Client: The target is DNA primase from Roseovarius, possibly just one domain of it: MQRIFALALAALVLPGGALADKAADCAATTGIVADAVNERSGGNTQQGAIDVLTSDEGGIEEKYAPAVPMLVEWVYTLPEDQLNDAVAESFSEACLAHD

The starting binder is a nanobody, numbered sequentially along its chain: QVQLVESGGGPVEAGGSLRLSCAASGRTLSLYAVAWFRQAPGKEREFLSVLRWARAKASIADSVKGRFTMSRDPAKITVYLQMNGLKPEDTAVYYCAATKGGYILGLREPSAYDDWGQGTQVTVSS

Folding the sequences together gives this model.
């Protein structure tokens, strides 16, 4: 279940580029997923998470800011019992596996 | 539980630089935030910076922005605090702290952190 959803989402939001850029893009977007999980687990709203992640406090490079709303939305659709460390790991695996 | 060990403190002259290290062990940090705090004698712990392990970029407190930077080395599971332009007012015990979870703005509060190092003394002479 998680692998399938993470792979499809990674394909939709992953910035294009060379293979070296793929590893950097996957790491950056995995970080956004991890942050979104933390915000939701801490009780923030979906829009609140988007706002803080795109603020200076979020620390996201500008080129990845457009990916934030979609990644946060996806995380906020997950069942609560799936909201754990494995979400970011599964996303990273799917991102790196995507051609 | 994450075990944290700070190092790199010591005496330094005003205007000097120092790099603190905080080595982490005990588990992976993939969803952890790691922060630097300091405590001067008779004062409350002061937030300096926080880096969520999944991010390369840290958030730095306004009071030290431009002088202090925070970074990490994933291979060594270590975070660093680079302190430049040191002043006598920077004299304090410097602590690293770690927690899993929590929202971004809440990570400025010492109460957000579950695991703390023992601290390393920085003494800036005039």
């Amino acid at each position: 279940m998680q692998r399938i959803f993470a792979l499809a989402l990674a394909a939709l939001v992953l910035p294009g580029g060379a293979l070296a850029d793929k590893a950097a893009d996957c790491a950056a977007t995995t970080g956004i997923v991890a942050d979104a999980v933390n915000e939701r687990s801490g009780g923030n709203t979906q829009q609140g998470a988007i706002d803080v992640l795109t603020s200076d406090e979020g620390g996201i490079e500008e080129k990845y800011a457009p990916a934030v709303p979609m990644l946060v939305e996806w995380v906020y659709t997950l069942p609560e019992d799936q909201l754990n460390d494995a979400v970011a790991e599964s996303f990273s695996e799917a991102c790196l596996a995507h051609d | 539980q994450v075990q944290l060990v700070e190092s790199g403190g010591g005496p330094v002259e005003a205007g000097g630089s120092l790099r603190l290290s905080c080595a982490a062990s005990g588990r992976t940090l993939s969803l952890y935030a790691v922060a630097w705090f300091r405590q001067a004698p008779g004062k409350e712990r002061e937030f300096l910076s926080v880096l969520r392990w999944a991010r390369a970029k840290a958030s730095i407190a306004d009071s030290v922005k431009g002088r202090f930077t925070m970074s990490r080395d994933p291979a060594k599971i270590t975070v660093y605090l680079q302190m430049n332009g040191l002043k006598p007012e920077d004299t304090a015990v410097y602590y690293c702290a770690a927690t899993k979870g929590g929202y971004i703005l809440g990570l400025r509060e010492p109460s957000a952190y579950d695991d703390w190092g023992q601290g390393t003394q920085v003494t800036v002479s005039s």

Consultant: Every structure and every effect on binding discussed here comes from computation rather than experiment.

Client: What does changing lysine 100 to leucine, in CDR3, do?

Consultant: The starting design has no reliable placement on the target, so Lys100 has no known partner. The change is predicted to weaken binding. The mutant is no easier to place, so contacts cannot explain the cost of trading a charge for a hydrophobic group.

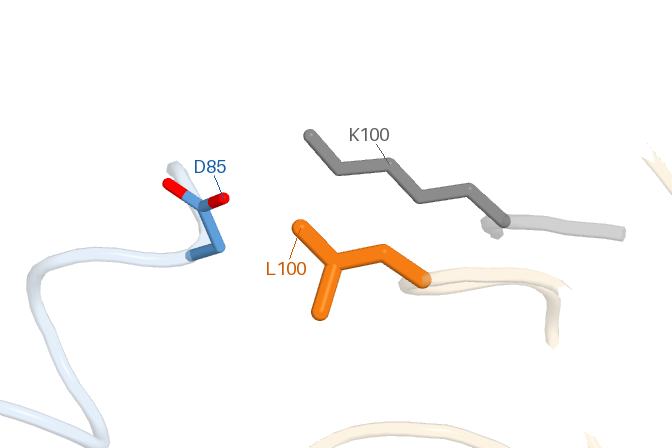
Lysine 100 to leucine near target Asp85, with the old side chain gray, the new one orange and target residues blue. Throughout, dashed lines are the polar contacts of just the one model drawn; only those that persist from model to model count as bonds in the text.

Client: And arginine 52 to glutamate, in CDR2?

Consultant: Arg52 likewise has no dependable contacts. This mutant scores below the parent, and its position remains uncertain. Reversing the charge might be unfavorable against an acidic target, but that is only a guess.

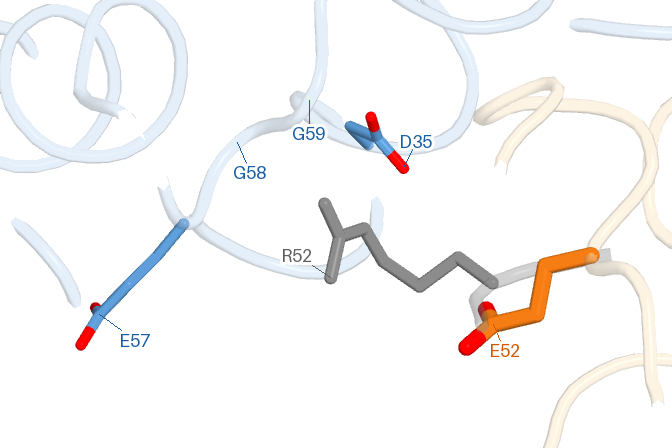
Arginine 52 to glutamate, with target Asp35, Glu57, Gly58 and Gly59.

Client: What about tyrosine 103 to tryptophan, in CDR3?

Consultant: What Tyr103 touches is unknown, and the predicted effect is negative. The larger ring brings no settled binding mode from which to read a reason, so the starting design remains the parent.

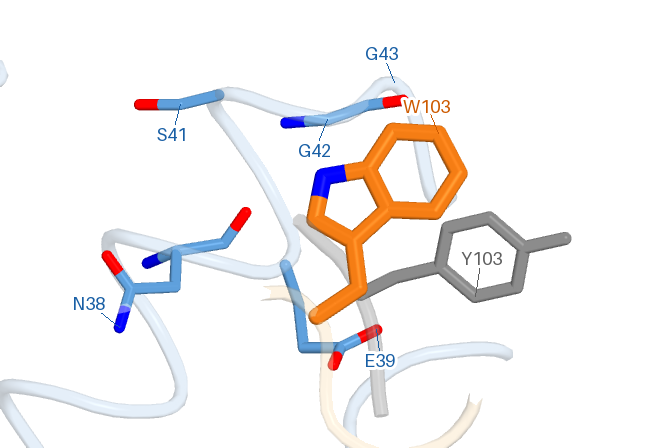
Tyrosine 103 to tryptophan, with target Asn38, Glu39, Ser41 and Gly42.

Client: Suppose serine 59 goes to isoleucine, in CDR2, and tyrosine 103 to lysine.

Consultant: Neither old residue has an established partner. The pair is predicted to strengthen binding greatly, and this mutant becomes the parent. A credible complex emerges, with Lys103 against target Glu39 and Gly42, and Ile59 just brushing target Glu57. A positive side chain plausibly suits that acidic neighborhood, but neither change is tested alone, so they share the credit.

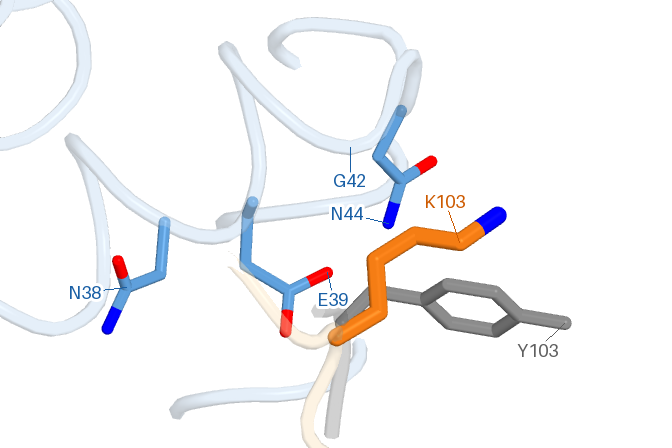
Tyrosine 103 to lysine, with target Asn38, Glu39, Gly42 and Asn44.

Client: How does arginine 108 to lysine fare, in CDR3?

Consultant: Arg108 forms a salt bridge with target Glu57. The mutant is less likely to bind, by the model. Lys108 keeps the bridge, so the contacts alone do not explain the drop. Arginine's broad, flat charged group may hold a carboxylate better than lysine's single amine.

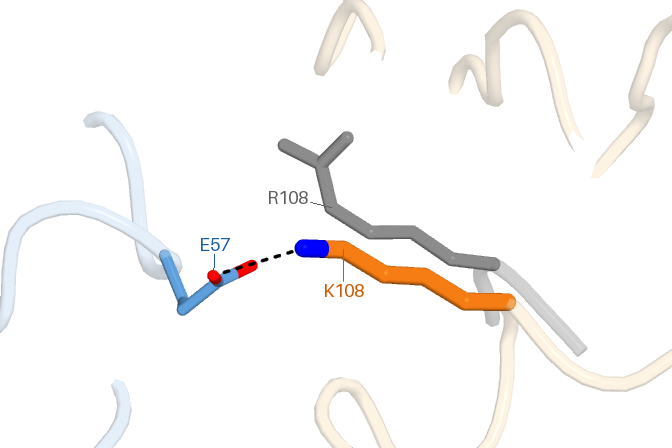
Arginine 108 to lysine, with target Glu57.

Client: And arginine 52 to tyrosine?

Consultant: In this parent, Arg52 has a salt bridge to target Asp35 and a hydrogen bond to the backbone of target Gly58. The change is predicted to impair binding severely. Tyr52 rests against target Asp35 and Asn38 and hydrogen-bonds to Glu39, while binder Leu31 loses its backbone bond to Asn38. The ring's new contacts apparently cannot replace the charge pair, which fits the earlier result with glutamate.

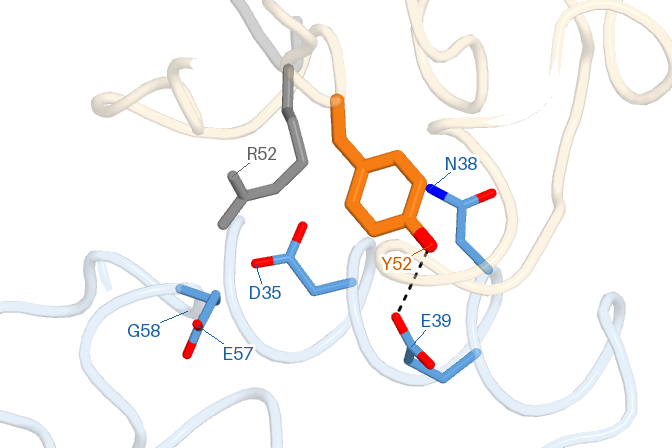
Arginine 52 to tyrosine, with target Asp35, Asn38, Glu39 and Gly58.

Client: What happens with glycine 101 to proline, in CDR3?

Consultant: Gly101 hydrogen-bonds through its backbone to target Asn38. The mutant scores far below the parent. Pro101 touches Asn38 without that bond, and binder Leu31 loses its packing with target Val37 and Asn38. Proline has no amide hydrogen and restricts the backbone, either of which could spoil the close fit of this loop.

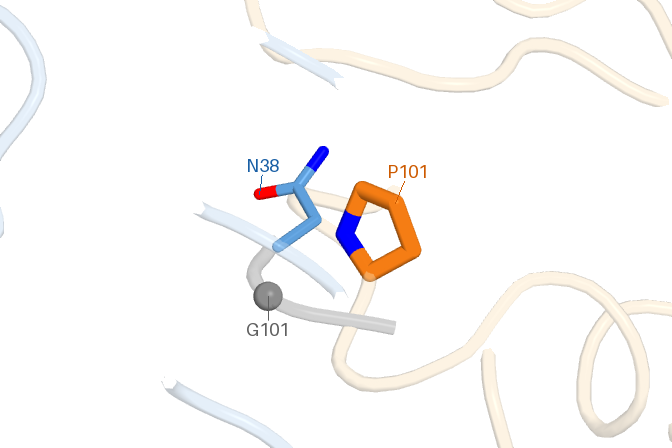
Glycine 101 to proline, with target Asn38.

Client: What of arginine 52 to leucine together with arginine 55 to tryptophan, both in CDR2?

Consultant: Both arginines form salt bridges with target Asp35 and reach the backbone of Gly58. Arg55 also bonds to the target's Gly59 backbone and lies against Gly31, Asp35 and Ile60. The predicted effect is strongly negative, and the binder can no longer be placed reliably. Stripping Asp35 of its positive partners probably removes an anchor, though the damage cannot be divided between the changes.

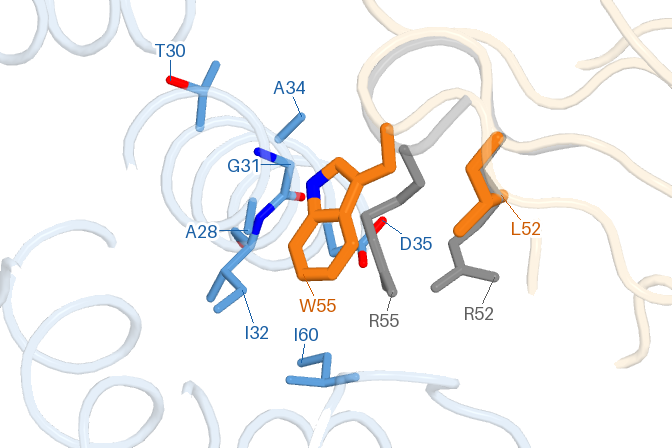
Arginine 52 to leucine and arginine 55 to tryptophan, laid onto the parent's pose, with target Gly31, Asp35 and Ile60.

Client: And leucine 31 to isoleucine, in CDR1?

Consultant: Leu31 nestles among target Ala34, Val37, Asn38, Asn84 and Asp85, with a backbone hydrogen bond to Asn38. The mutant scores about level with the parent, which stays. Ile31 holds no lasting contact, and binder Arg55 loses its bonds to the target backbone. However, binder Tyr32 gains a hydrogen bond to target Asp35, and binder Gly102 a backbone bond to Asn38. The interface seems to rearrange, with gains offsetting losses.

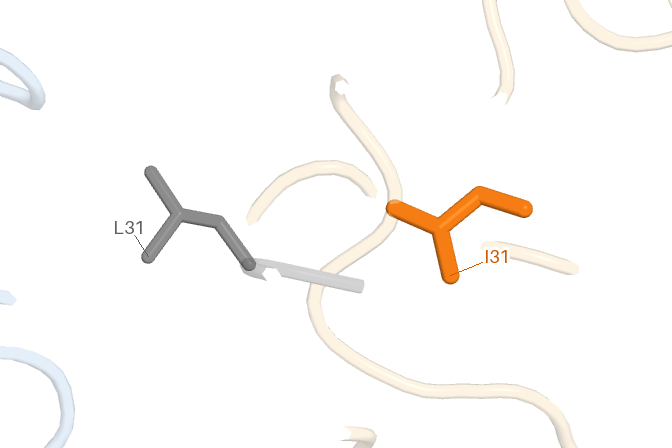
Leucine 31 to isoleucine, with the old binder laid onto the new pose and no target residue close enough to draw.

Client: What does alanine 54 to leucine do, in CDR2?

Consultant: Ala54 only grazes target Ala27, Gly31 and Ala34. The change is predicted to improve binding and is carried forward. Leu54 settles against target Ala34, although binder Leu31 loses its side-chain contact with Asn38. The small residues on this target helix probably leave room for a longer nonpolar group to cover them.

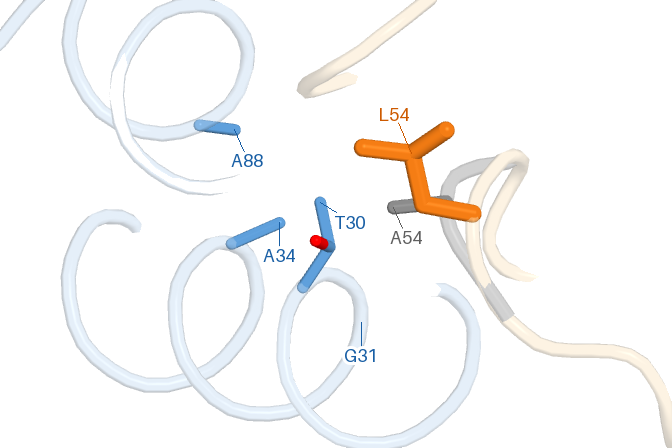
Alanine 54 to leucine, with target Thr30, Gly31, Ala34 and Ala88.

Client: How about glycine 102 to glutamine, in CDR3?

Consultant: Gly102 makes only faint contact with target Asn38. This mutant scores above the parent and replaces it. Gln102 is hardly more engaged, but neighboring Gly101 gains a backbone-to-backbone hydrogen bond with target Gly42. Meanwhile binder Leu54 eases off target Ala34, and binder Ile104 off Asp35. The benefit may be indirect, since replacing a flexible glycine can favor a loop shape that fits.

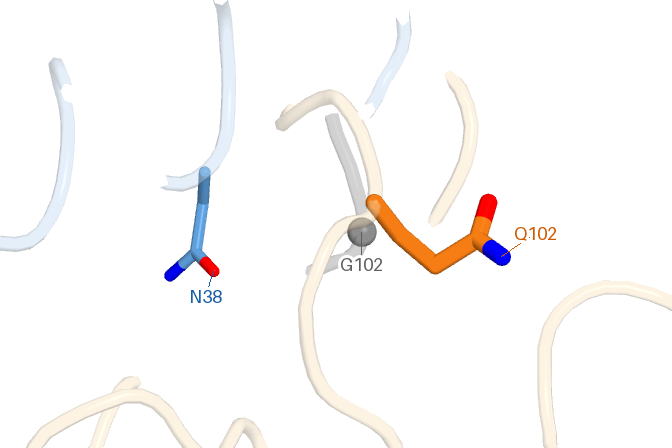
Glycine 102 to glutamine, with target Asn38.

Client: What about leucine 31 to phenylalanine with arginine 108 to lysine?

Consultant: Leu31 sits against target Ala34, Val37, Asn84 and Asp85 and bonds to Asn38 through its backbone, while Arg108 pairs with target Glu57. Together the changes are predicted to weaken binding. Lys108 keeps the salt bridge. Phe31 retains Ala34 and Asp85 but shifts toward target Ala88 and Glu89, giving up the Asn38 bond, and binder Gly101 loses its bond to target Gly42. Lys108 is already unfavorable alone in an earlier parent, so the ring cannot be assigned the blame.

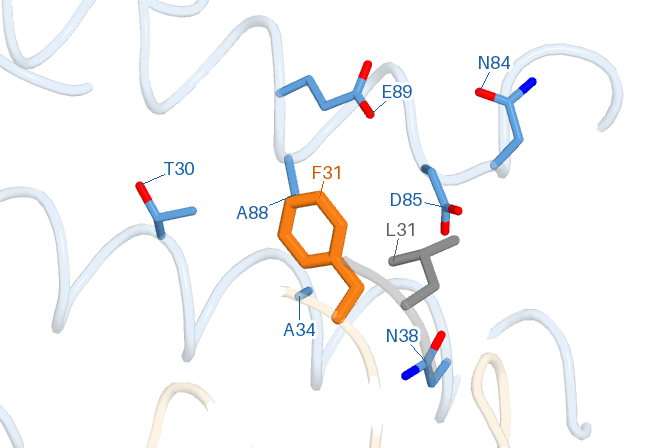
Leucine 31 to phenylalanine, with target Ala34, Asn38, Asp85, Ala88 and Glu89.

Client: And leucine 54 to asparagine?

Consultant: Leu54 now skims target Ala27, Thr30, Gly31, Ala34 and Ala88. By the model, the mutant is less likely to bind. Asn54 keeps only a glancing contact with Ala27, and binder Leu31 loses target Asn84. Given that leucine also outscores alanine, even loose cover of this largely nonpolar patch seems useful.

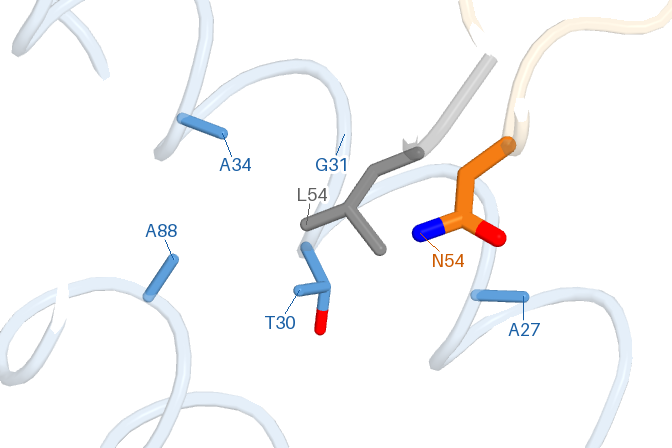
Leucine 54 to asparagine, with target Ala27, Thr30, Gly31, Ala34 and Ala88.

Client: What comes of serine 30 to phenylalanine, in CDR1?

Consultant: Ser30 lightly touches target Ala34, Asp85 and Ala88. Predicted binding is essentially unchanged, so the parent stays. Phe30 lies against target Thr30, Ala88 and Glu89, and binder Leu54 draws closer to target Thr30 and Gly31. The extra contact brings no clear gain, perhaps because it lies at the rim of the interface.

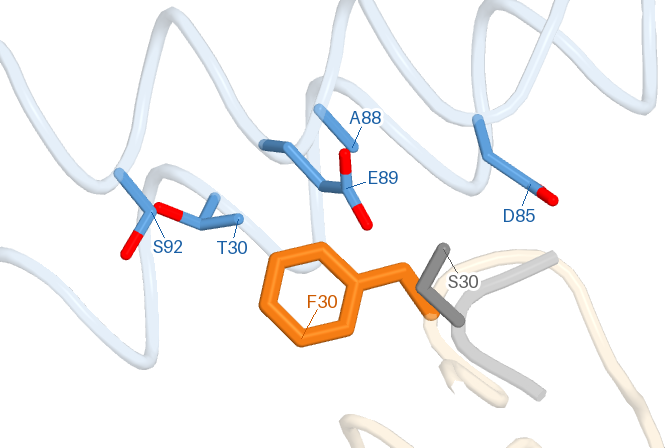
Serine 30 to phenylalanine, with target Thr30, Asp85, Ala88 and Glu89.

Client: Suppose arginine 55 goes to tyrosine, and isoleucine 104, in CDR3, to phenylalanine.

Consultant: Arg55 touches target Gly31 and forms a salt bridge with Asp35. Ile104 rests on target Val52 and Glu57, with a backbone hydrogen bond to Glu39. The pair is predicted to impair binding heavily. Tyr55 offers Asp35 a hydrogen bond in place of the bridge. Phe104 keeps the old contacts and adds target Gly58, but binder Leu105 loses target Glu57, and Leu31 loses Asn84. The missing charge is a plausible cause, though crowding by Phe104 could also contribute.

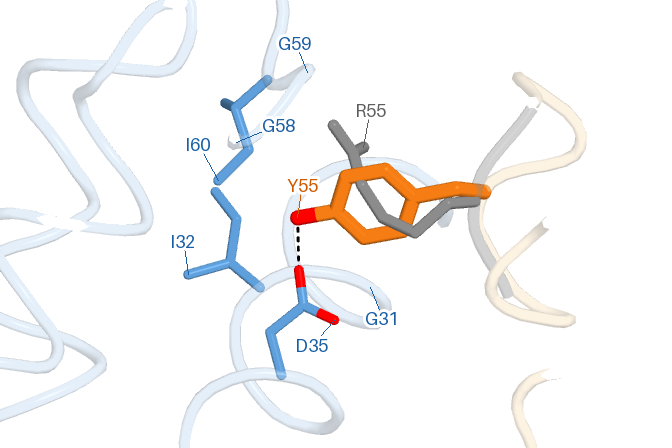
Arginine 55 to tyrosine, with target Gly31, Asp35, Gly58, Gly59 and Ile60.

Client: How does lysine 103 to arginine compare?

Consultant: Lys103 lies along target Glu39, Gly42 and Asn44. The predicted effect is neutral, and lysine is kept. Arg103 preserves those contacts and adds a salt bridge to Glu39. Either long, positive side chain seems to serve, and the cost of shedding water may cancel the new bridge's benefit.

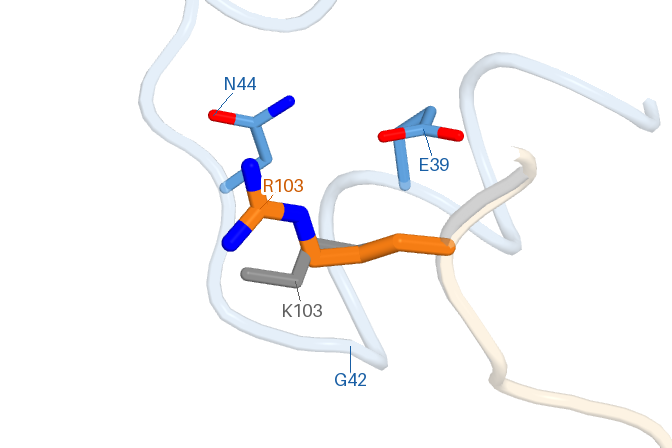
Lysine 103 to arginine, with target Glu39, Gly42 and Asn44.

Client: And serine 30 to proline?

Consultant: Ser30 has just its slight contacts with target Ala34, Asp85 and Ala88. The mutant scores much the same as the parent and is not adopted. Pro30 leans on target Asp85, and binder Leu54 again closes on target Thr30 and Gly31. With serine, phenylalanine and proline all comparable, this position appears permissive.

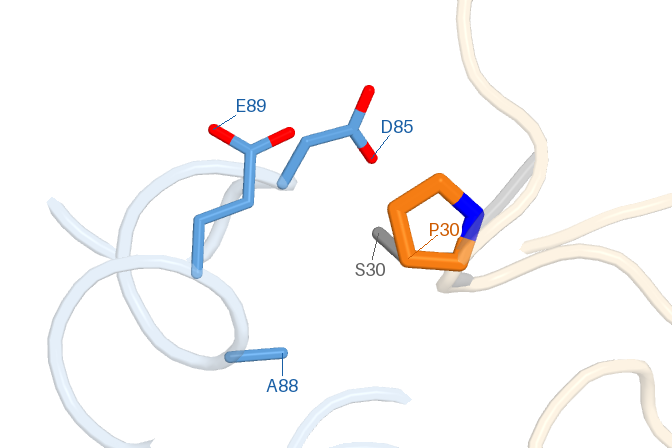
Serine 30 to proline, with target Asp85, Ala88 and Glu89.

Client: What about leucine 31 to isoleucine combined with leucine 54 to asparagine?

Consultant: Leu31 occupies its patch of target Ala34, Val37, Asn84 and Asp85 and bonds to Asn38, while Leu54 loosely covers the surface around target Gly31 and Ala34. This mutant scores far below the parent. Ile31 has no stable contact, and Asn54 hydrogen-bonds to target Asp35. Binder Lys100 loses its salt bridge to target Asp85, and Gly101 its bonds to Asn38 and Gly42, though Ile104 gains target Asp35 and Leu53. Ile31 alone is neutral in an earlier parent and Asn54 alone costs less, so altering both leucines may displace the binder more than it can accommodate.

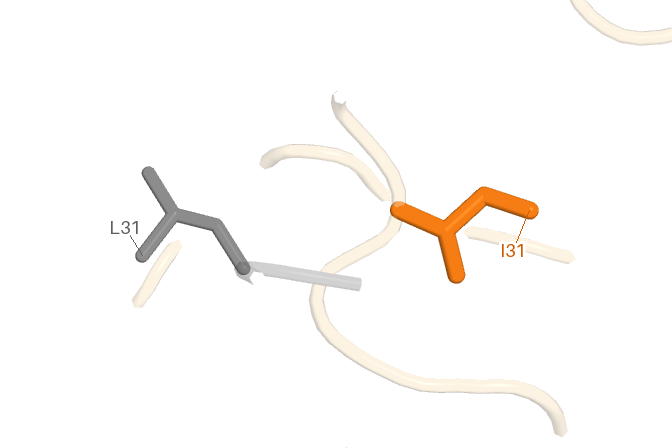
Leucine 31 to isoleucine, with the old binder laid onto the new pose and no target residue near enough to show.

Client: Which design comes out best overall?

Consultant: The one carrying serine 59 to isoleucine, tyrosine 103 to lysine, alanine 54 to leucine and glycine 102 to glutamine. It scores far above the start and has a confidently predicted interface.

Its sequence is: QVQLVESGGGPVEAGGSLRLSCAASGRTLSLYAVAWFRQAPGKEREFLSVLRWLRAKAIIADSVKGRFTMSRDPAKITVYLQMNGLKPEDTAVYYCAATKGQKILGLREPSAYDDWGQGTQVTVSS

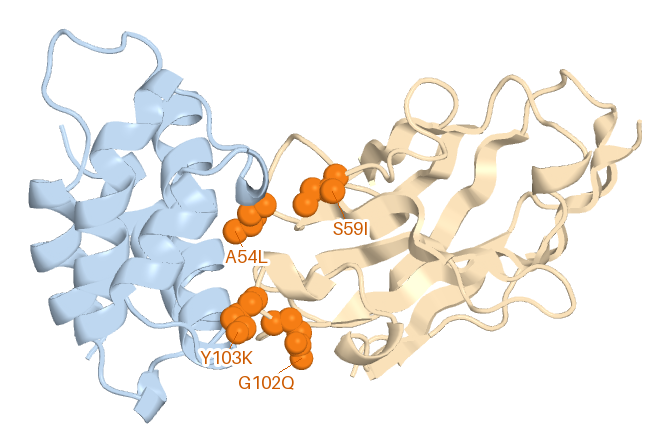
The whole final complex, with the target pale blue, the binder pale orange and the side chains that differ from the start as orange spheres.

Client: So what does this target want from a binder?

Consultant: The predictions favor positive side chains facing its acidic residues. Binder Arg52 and Arg55 pair with target Asp35, Arg108 with Glu57, and Lys100 with Asp85, while lysine or arginine at 103 lies beside Glu39. They also favor a CDR3 backbone that hydrogen-bonds to the target, through Gly101 to Asn38 and Gly42 and through Ile104 to Glu39, possibly helped by glutamine at 102.

Aliphatic side chains complete the modelled interface: binder Leu31 against target Ala34 and Val37, Leu54 loosely over the nearby helix, and Ile104 and Leu105 against Val52 and Glu57. Binder position 30 tolerates variety.

The predictions argue against removing the CDR2 arginines or the charge at 100, and against lysine at 108, proline at 101, tryptophan at 103 and asparagine at 54, especially alongside isoleucine at 31. Added contacts alone are a poor guide, since no new aromatic ring tried here improves predicted binding.